# Refining a helical minibinder against a TM2 domain-containing protein

The target was a TM2 domain-containing protein from the Bacteroidota/Chlorobiota group.

Target sequence: MDQQRLDYYILSISKYIEPYALNELREHLSSRDDSVLSRLQGIELRDPMIMLVISILGGTLGIDRFMLGQVGLGVLKLLTGGGCGIWTIIDWFLVSQNTKEYNMAKIREALMYA

Starting binder sequence: SPLESAKAAVEILIEIFEFFRDYFEEDIKETKELIEKVEKDEDPDEGFLKRKKKELKENKFFLKLVKDEIKNLEKIDKELEAAQ

Predicted starting complex, target first:
Amino acid sequence: MDQQRLDYYILSISKYIEPYALNELREHLSSRDDSVLSRLQGIELRDPMIMLVISILGGTLGIDRFMLGQVGLGVLKLLTGGGCGIWTIIDWFLVSQNTKEYNMAKIREALMYA
Amino acid sequence: SPLESAKAAVEILIEIFEFFRDYFEEDIKETKELIEKVEKDEDPDEGFLKRKKKELKENKFFLKLVKDEIKNLEKIDKELEAAQ
Repeated sequence: MDQQRLDYYILSISKYIEPYALNELREHLSSRDDSVLSRLQGIELRDPMIMLVISILGGTLGIDRFMLGQVGLGVLKLLTGGGCGIWTIIDWFLVSQNTKEYNMAKIREALMYA
Repeated sequence: SPLESAKAAVEILIEIFEFFRDYFEEDIKETKELIEKVEKDEDPDEGFLKRKKKELKENKFFLKLVKDEIKNLEKIDKELEAAQ
């Protein structure tokens, strides 16, 4: 495996997977043929920050509807913010974590391809 | 009051989206630098370049989306201030 090409790849995906998995992935790839990296470049990974932005943008619709006089939906969003606002924050964290797990599963799947 | 709570929530959202704006601006800068580095190689990895160029385009799209949402939230914040 070309070490410079491997370094570029590992750097380029660090935001897509959990840090503890990067070293394991690097060690696994170091013993593999360069064609494995070519195959990995074709995998579509999901950006956890983009997924988080999409999730939060969905939450702001309640404020817009309240301002447009759609009080029923606005009240529902406000009521969930009292005790249930913690669930919204937990959901944002889970979106990021789930995205990174999805990405690692895609990489493992490609590596197991015979 | 409901208006005071809504204004506070909007101001918090502005700060969150400003964090995203700064994140995407830095990420776009780093991605451009990495693309330039790889393009200078004797035998550039074309698969890598294709993937990173696609990611750059997507990140620029979401940077614009984040900037537009900040403007929308600032407008709402101003309207809520005027309502008080």

The starting design was an 84-residue minibinder whose two long helices, joined by a loop, lay across two regions of the target. Binder Phe17, Phe20, Phe24 and Phe62 covered a hydrophobic stretch running from target Met49 to Leu57. Nearer the loop, binder Leu34, Val38 and Phe48 gathered around target Tyr8, with hydrogen bonds and salt bridges alongside.

Every structure and outcome here was computed rather than measured, with each change judged by how a prediction model rated the interface. All swaps were made in the binder, each time on the parent sequence, meaning the best design up to that point.

## Design 1

The swaps were Lys37→Glu/Phe48→Met/Leu65→Ile/Leu80→Tyr. Phe48 had packed against target Tyr8, Ser12 and Gln41, Lys37 had grazed Tyr8, and neither leucine had made steady contact. The design ranked level with the parent sequence and was not kept. Met48 held on to target Tyr8 and Gln41 while trading Ser12 for Tyr9, so a flexible hydrophobic chain seemed able to stand in for the ring. The other new residues made little or no contact.

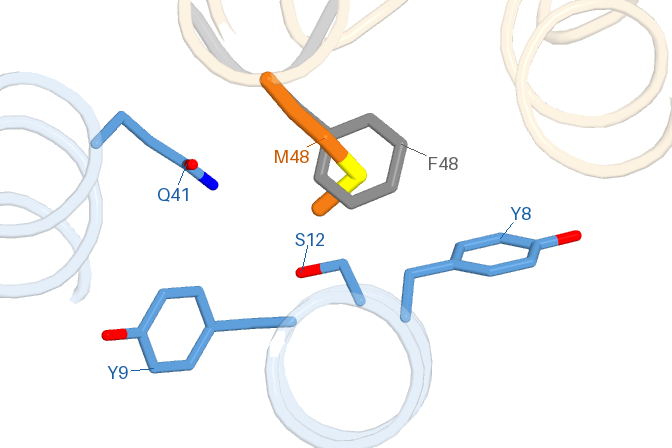
Phe48→Met beside target Tyr8, Tyr9, Ser12 and Gln41, with the old side chain gray, the new one orange and target residues blue. Dashes in these pictures mark polar contacts in a single prediction; the discussion ignores those that don't recur across predictions.

## Design 2

Lys37→Tyr replaced a first-helix lysine that only brushed target Tyr8. Predicted binding was weaker, and the lysine stayed. The new ring made no more than glancing contact with that tyrosine, and the contacts did not explain the loss.

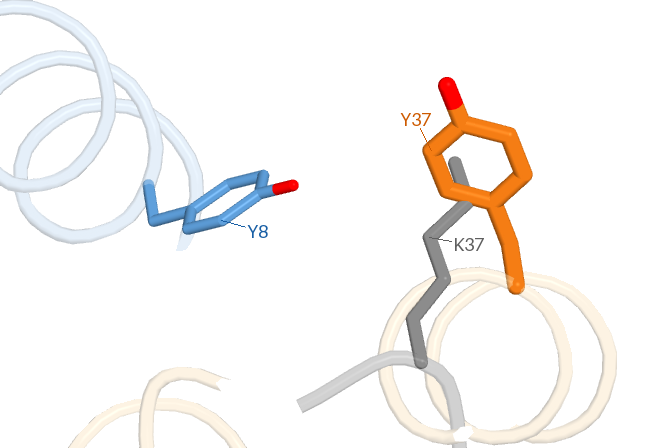
Lys37→Tyr next to target Tyr8.

## Design 3

In Phe20→Ala/Lys54→Phe/Ile76→Leu/Glu79→Asp, the first two positions lay in the interface. Phe20 had rested on target Met49, Leu52, Val53 and Ile56, and Lys54 had formed a salt bridge with target Glu44. This design ranked far worse and was dropped. The model could not place it reliably. Losing both a large hydrophobic side chain and a charge pair may have been too much, but the effects could not be separated.

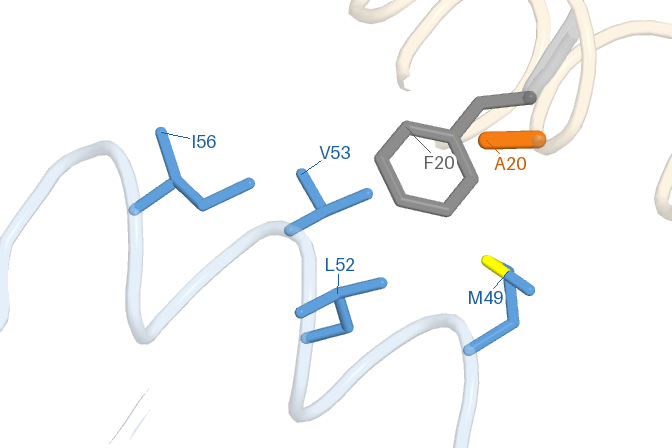
Phe20→Ala against target Met49, Leu52, Val53 and Ile56.

## Design 4

Next came Asp27→Pro/Arg51→Pro/Lys54→Met/Glu79→Gly. Asp27 and Lys54 had paired with target Lys15 and Glu44, respectively, and Arg51 had hydrogen-bonded to target Ser12 and Gln41; Glu79 had no stable partner. The result was a much poorer predicted binder, with no dependable docking, and it was discarded. Proline lacks the backbone NH that a helix needs, so placing one in each helix probably disturbed the fold, on top of removing polar contacts.

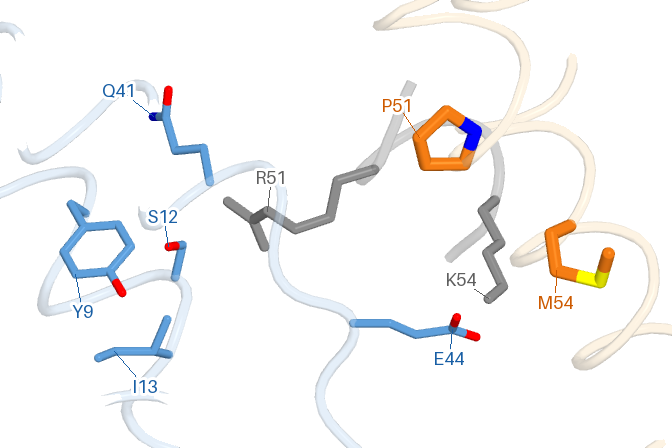
Arg51→Pro/Lys54→Met near target Ser12, Gln41 and Glu44.

## Design 5

Phe20→Arg/Asp45→Glu/Phe48→Asn/Leu80→Phe altered both regions of the interface. Phe20 had covered the patch around target Val53, Phe48 had lain on target Tyr8, and the loop's Asp45 had paired with target Arg5. Leu80 had no regular contact. Predicted binding was far weaker, so the parent sequence stood. No convincing pose emerged, plausibly because charged or polar groups now occupied hydrophobic sites in both regions.

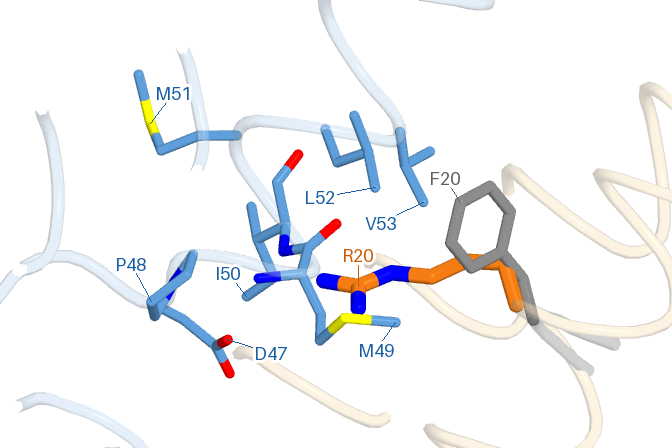
Phe20→Arg, laid onto the parent sequence's pose, near target Met49, Leu52 and Val53.

## Design 6

Phe20→Tyr added just a hydroxyl to the ring lying on target Met49, Leu52, Val53 and Ile56. It underperformed badly in silico and was set aside. The binder's position on the target became uncertain. The hydroxyl at the ring's tip may have reached into a nonpolar space with neither room nor a hydrogen-bond partner for it.

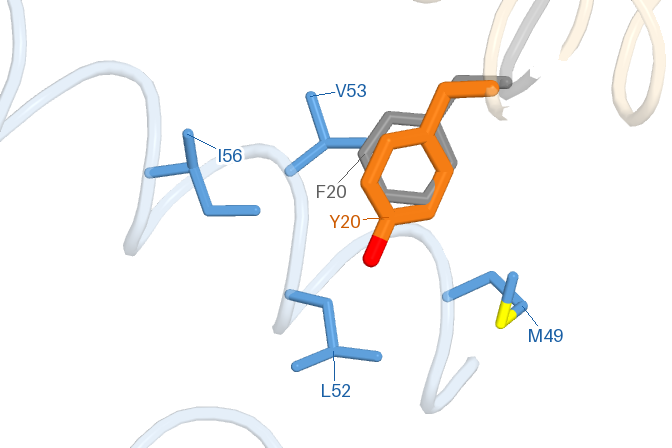
Phe20→Tyr among target Met49, Leu52, Val53 and Ile56.

## Design 7

Phe48→Leu exchanged the second-helix ring that touched target Tyr8, Ser12 and Gln41 for a branched aliphatic chain. Predicted binding was stronger, and this became the parent sequence. Leu48 still packed on target Tyr8 and Gln41, and binder Asp45 gained a hydrogen bond to that glutamine. The smaller side chain may have let the loop settle more favorably while keeping the tyrosine covered.

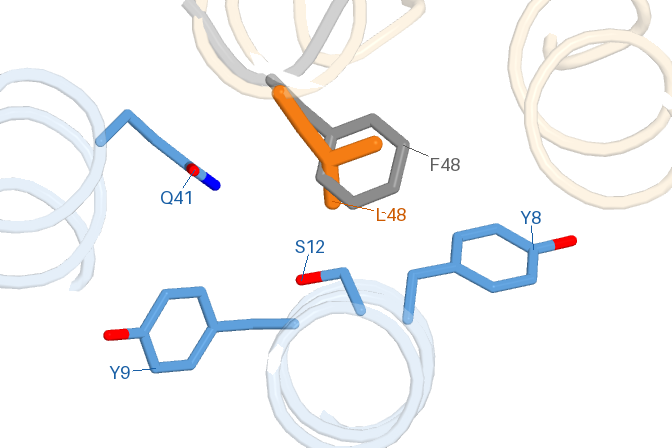
Phe48→Leu beside target Tyr8, Tyr9, Ser12 and Gln41.

## Design 8

Phe24→Leu made the same substitution in the first helix, where the ring had spanned target Met49, Ile50 and Val53. The design ranked worse, and Phe24 was retained. Leucine reached only target Ile50, and binder Val66 came off target Val53. New polar contacts, from binder Tyr23 to target Asp47 and binder Glu30 to target Lys15, apparently did not make up for the lost packing.

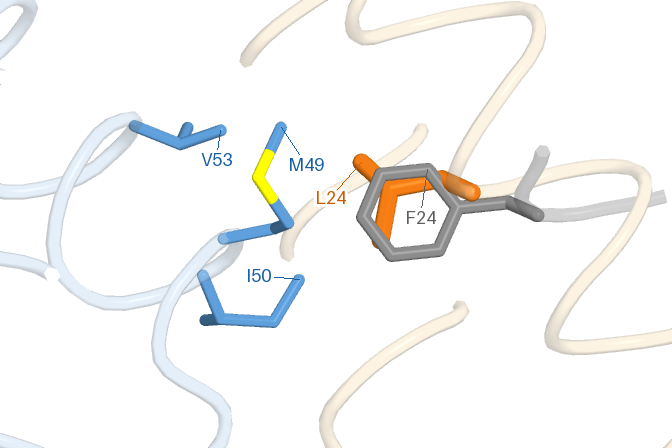
Phe24→Leu against target Met49, Ile50 and Val53.

## Design 9

Glu55→Arg reversed the charge of a residue that had packed on and hydrogen-bonded to target Tyr16. This was a far poorer predicted binder and went no further. Its pose was too uncertain to read. Repulsion from nearby target Lys15 was one possibility, but arginine's bulky guanidinium group might equally have been the obstacle.

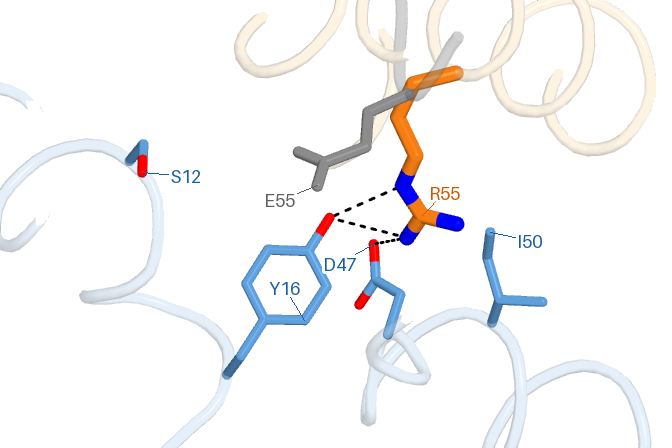
Glu55→Arg near target Ser12, Tyr16, Asp47 and Ile50.

## Design 10

This design carried Ile16→Tyr/Asp41→Asn/Asn59→Tyr/Phe62→Leu. Ile16 had touched target Trp92, Asp41 had hydrogen-bonded to target Gln4, Asn59 had skimmed target Lys15, Asp47 and Ile50, and Phe62 had packed on target Ile50 and Ile54. It ranked far below the parent sequence and was rejected.

The tyrosine at binder position 16 shifted to target Thr88, while Tyr59 hydrogen-bonded to target Tyr16 and Asp47. Meanwhile, Asn41 lost the hydrogen bond, Leu62 lost target Ile54, and binder Val66 left target Val53. The new bonds seemed a poor exchange for the old contacts, though no single swap could be blamed.

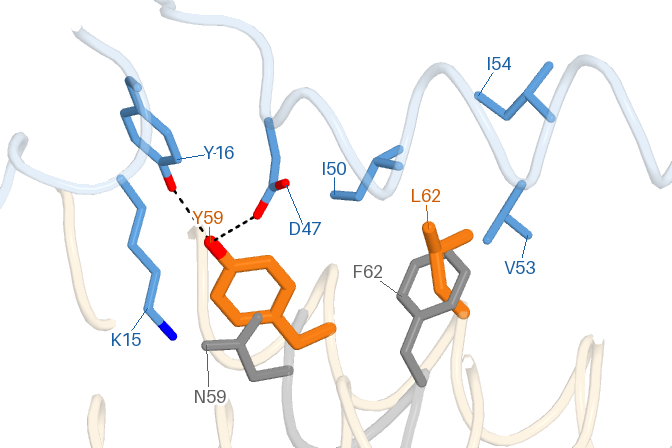
Asn59→Tyr/Phe62→Leu near target Tyr16, Asp47, Ile50 and Ile54.

## Design 11

Tyr23→Met/Val38→Met/Asp45→Tyr/Leu48→Ser mostly concerned the loop end. Val38 and Leu48 had packed on target Tyr8, Asp45 had bonded to target Arg5 and Gln41, and Tyr23 had lain on target Met49. Predicted binding weakened, leaving the parent sequence in place.

Both methionines kept their predecessors' partners. Tyr45 packed on target Gln4, Arg5 and Tyr8 but could not form the salt bridge. Ser48 hydrogen-bonded to target Gln41 without covering Tyr8, and binder Arg51 lost its hydrogen bonds. Together these losses probably outweighed the new contacts.

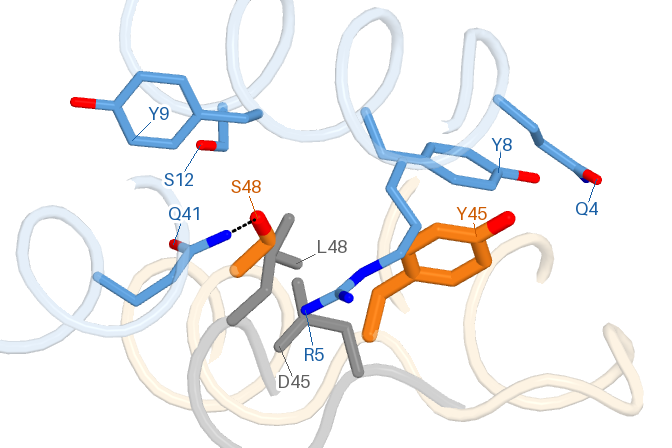
Asp45→Tyr/Leu48→Ser around target Arg5, Tyr8 and Gln41.

## Design 12

Here Phe62→Leu was made alone, replacing the ring on target Ile50 and Ile54. It underperformed in silico and was not adopted. As in design 10, leucine touched only target Ile50, and binder Val66 lost target Val53. This patch appeared to need the ring's reach. The decline was smaller than in design 10, suggesting that the other swaps there had added to the cost.

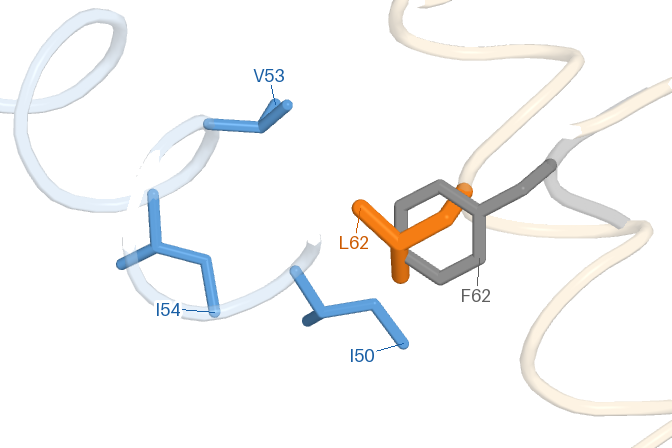
Phe62→Leu against target Ile50, Val53 and Ile54.

## Design 13

Arg51→Asn shortened a side chain that had hydrogen-bonded to target Ser12 and Gln41 and packed along the latter. The design ranked better and took over as the parent sequence. Asn51 bonded to the backbone of target Gln41, and binder Glu58 came to rest on target Ile50. A short amide has less flexibility to give up than arginine, which may have favored this compact contact.

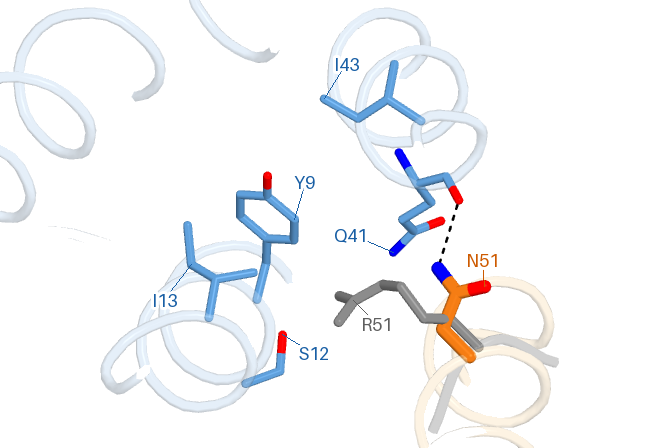
Arg51→Asn near target Tyr9, Ser12 and Gln41.

## Design 14

Phe19→Trp enlarged a ring that had only just reached target Met49. Predicted binding was essentially unchanged, so the swap was not kept. The indole did pack on the methionine, but extra contact at the rim of the interface apparently counted for little by itself.

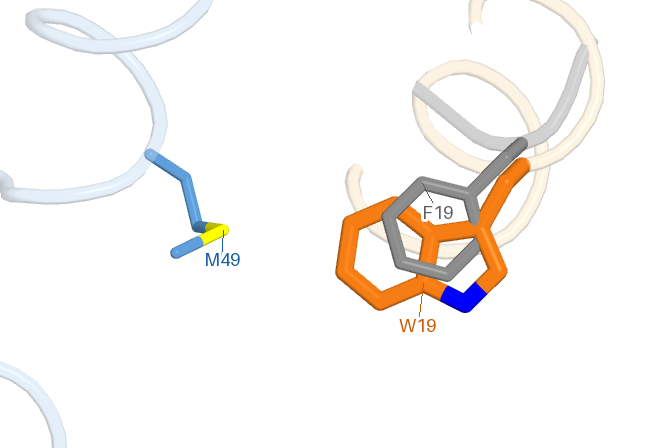
Phe19→Trp beside target Met49.

## Design 15

Phe19→Trp/Phe20→Leu/Lys52→Asn/Glu55→Ser involved both helices. In the parent sequence, Phe19 had grazed target Met49, and Phe20 had packed on target Leu52, Val53 and Ile56. Lys52 had bonded to the backbone of target Ser12, while Glu55 had paired with target Lys15 and hydrogen-bonded to Tyr16. The combination outperformed the parent sequence in silico, and all four swaps were carried forward.

Trp19 now reached target Phe93 as well as Met49. Leu20 packed on target Val53, where binder Phe62 joined it. Asn52 hydrogen-bonded to target Ser12, and Ser55 to target Lys15. Since Trp19 alone had been neutral, the gain needed at least one of the other swaps. Perhaps the smaller side chains let the helices reseat.

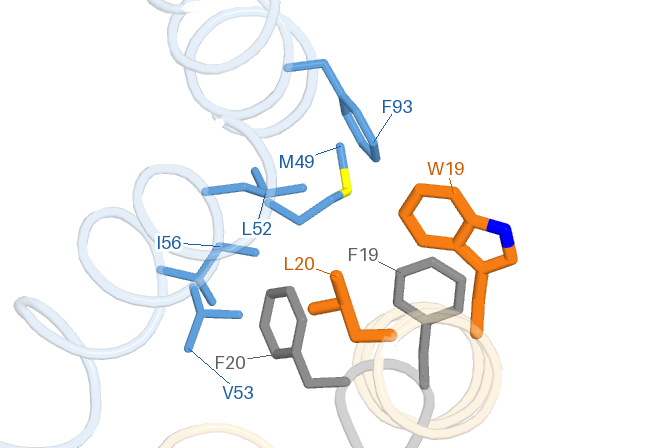
Phe19→Trp/Phe20→Leu near target Met49, Val53, Ile56 and Phe93.

## Design 16

The swaps were Leu20→Ser/Lys37→Glu/Ser55→Lys/Ile76→Asp. Leu20 had touched target Val53, Lys37 had packed on target Tyr8, Ser55 had bonded to target Lys15, and Ile76 had no lasting contact. The ranking hardly moved, and the parent sequence was retained.

Ser20 touched target Met49, Glu37 stayed on target Tyr8, Lys55 bonded to the backbone of target Ser12, and Asp76 formed a salt bridge with target Arg65. Gains may have offset losses. Still, in this setting position 20 accepted a small polar residue and position 55 a positive one, so polarity or charge alone was unlikely to explain designs 6 and 9.

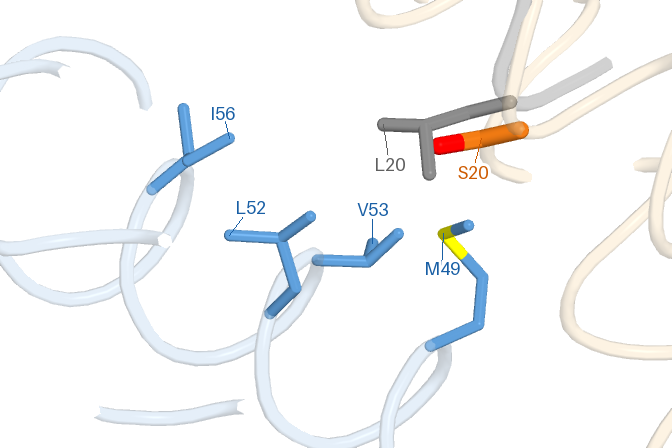
Leu20→Ser near target Met49, Leu52, Val53 and Ile56.

## Design 17

Leu13→Ile/Leu34→Arg/Leu48→Ser/Val66→Ile changed a set of aliphatic residues. Leu13 had packed on target Trp92, Leu34 on target Tyr8 and Ser12, Leu48 on target Tyr8, and Val66 on target Val53. Predicted binding fell sharply, and the design was abandoned. It had no trustworthy pose. Stripping both leucines from target Tyr8 was a likely cause, in keeping with design 11, although the isoleucines could also have contributed.

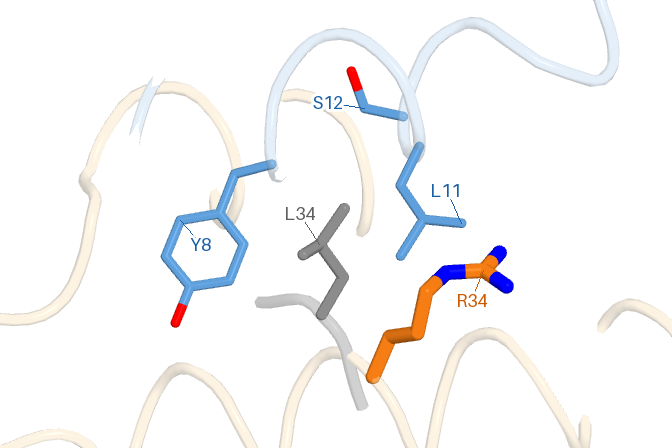
Leu34→Arg beside target Tyr8, Leu11 and Ser12.

## Design 18

Lys37→Met removed the charge from a side chain lying on target Tyr8. It was neither a better nor a poorer predicted binder, and the parent sequence stood. Methionine packed on the same ring, as glutamate had in design 16, suggesting that a flexible chain served here whatever its charge.

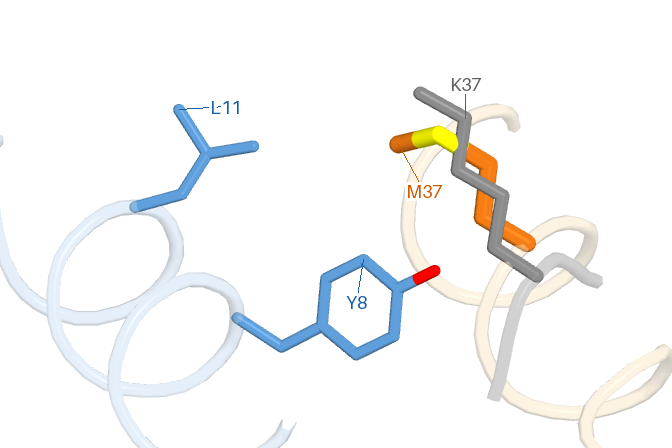
Lys37→Met next to target Tyr8 and Leu11.

## What the target wants from a binder

The best overall was design 15, which carried Phe19→Trp/Phe20→Leu/Phe48→Leu/Arg51→Asn/Lys52→Asn/Glu55→Ser. It ranked far better than the starting design, and its interface was predicted with confidence.

Final binder sequence: SPLESAKAAVEILIEIFEWLRDYFEEDIKETKELIEKVEKDEDPDEGLLKNNKKSLKENKFFLKLVKDEIKNLEKIDKELEAAQ

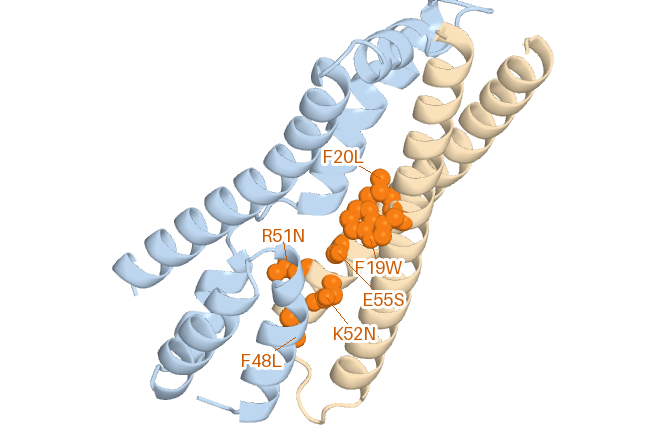
The final complex, with the target pale blue, the binder pale orange and the side chains that differ from the start as orange spheres.

The predictions favored broad hydrophobic cover of the target from Met49 to Leu57. Binder positions 24 and 62 each preferred phenylalanine to leucine, supported by Phe17, Tyr23, Leu65 and Val66. Position 20 could be smaller, with leucine beside Trp19 in the best combination, and binder Leu13 and Trp19 extended the cover to target Trp92 and Phe93.

Around target Tyr8, the model favored aliphatic residues at binder positions 34, 38 and 48, with leucine preferred to phenylalanine at 48. Toward target Ser12, Lys15 and Gln41, it favored short, neutral hydrogen-bonding side chains: Asn51 on its own evidence, and Asn52 and Ser55 as part of a group. Binder Asp27, Asp45 and Lys54 kept their salt bridges to target Lys15, Arg5 and Glu44, although none was tested alone.

The predictions argued against tyrosine at binder position 20 or 37, arginine at 55, and leucine at 24 or 62. Less directly, they warned against prolines within the helices and against polar replacements for the leucines covering target Tyr8.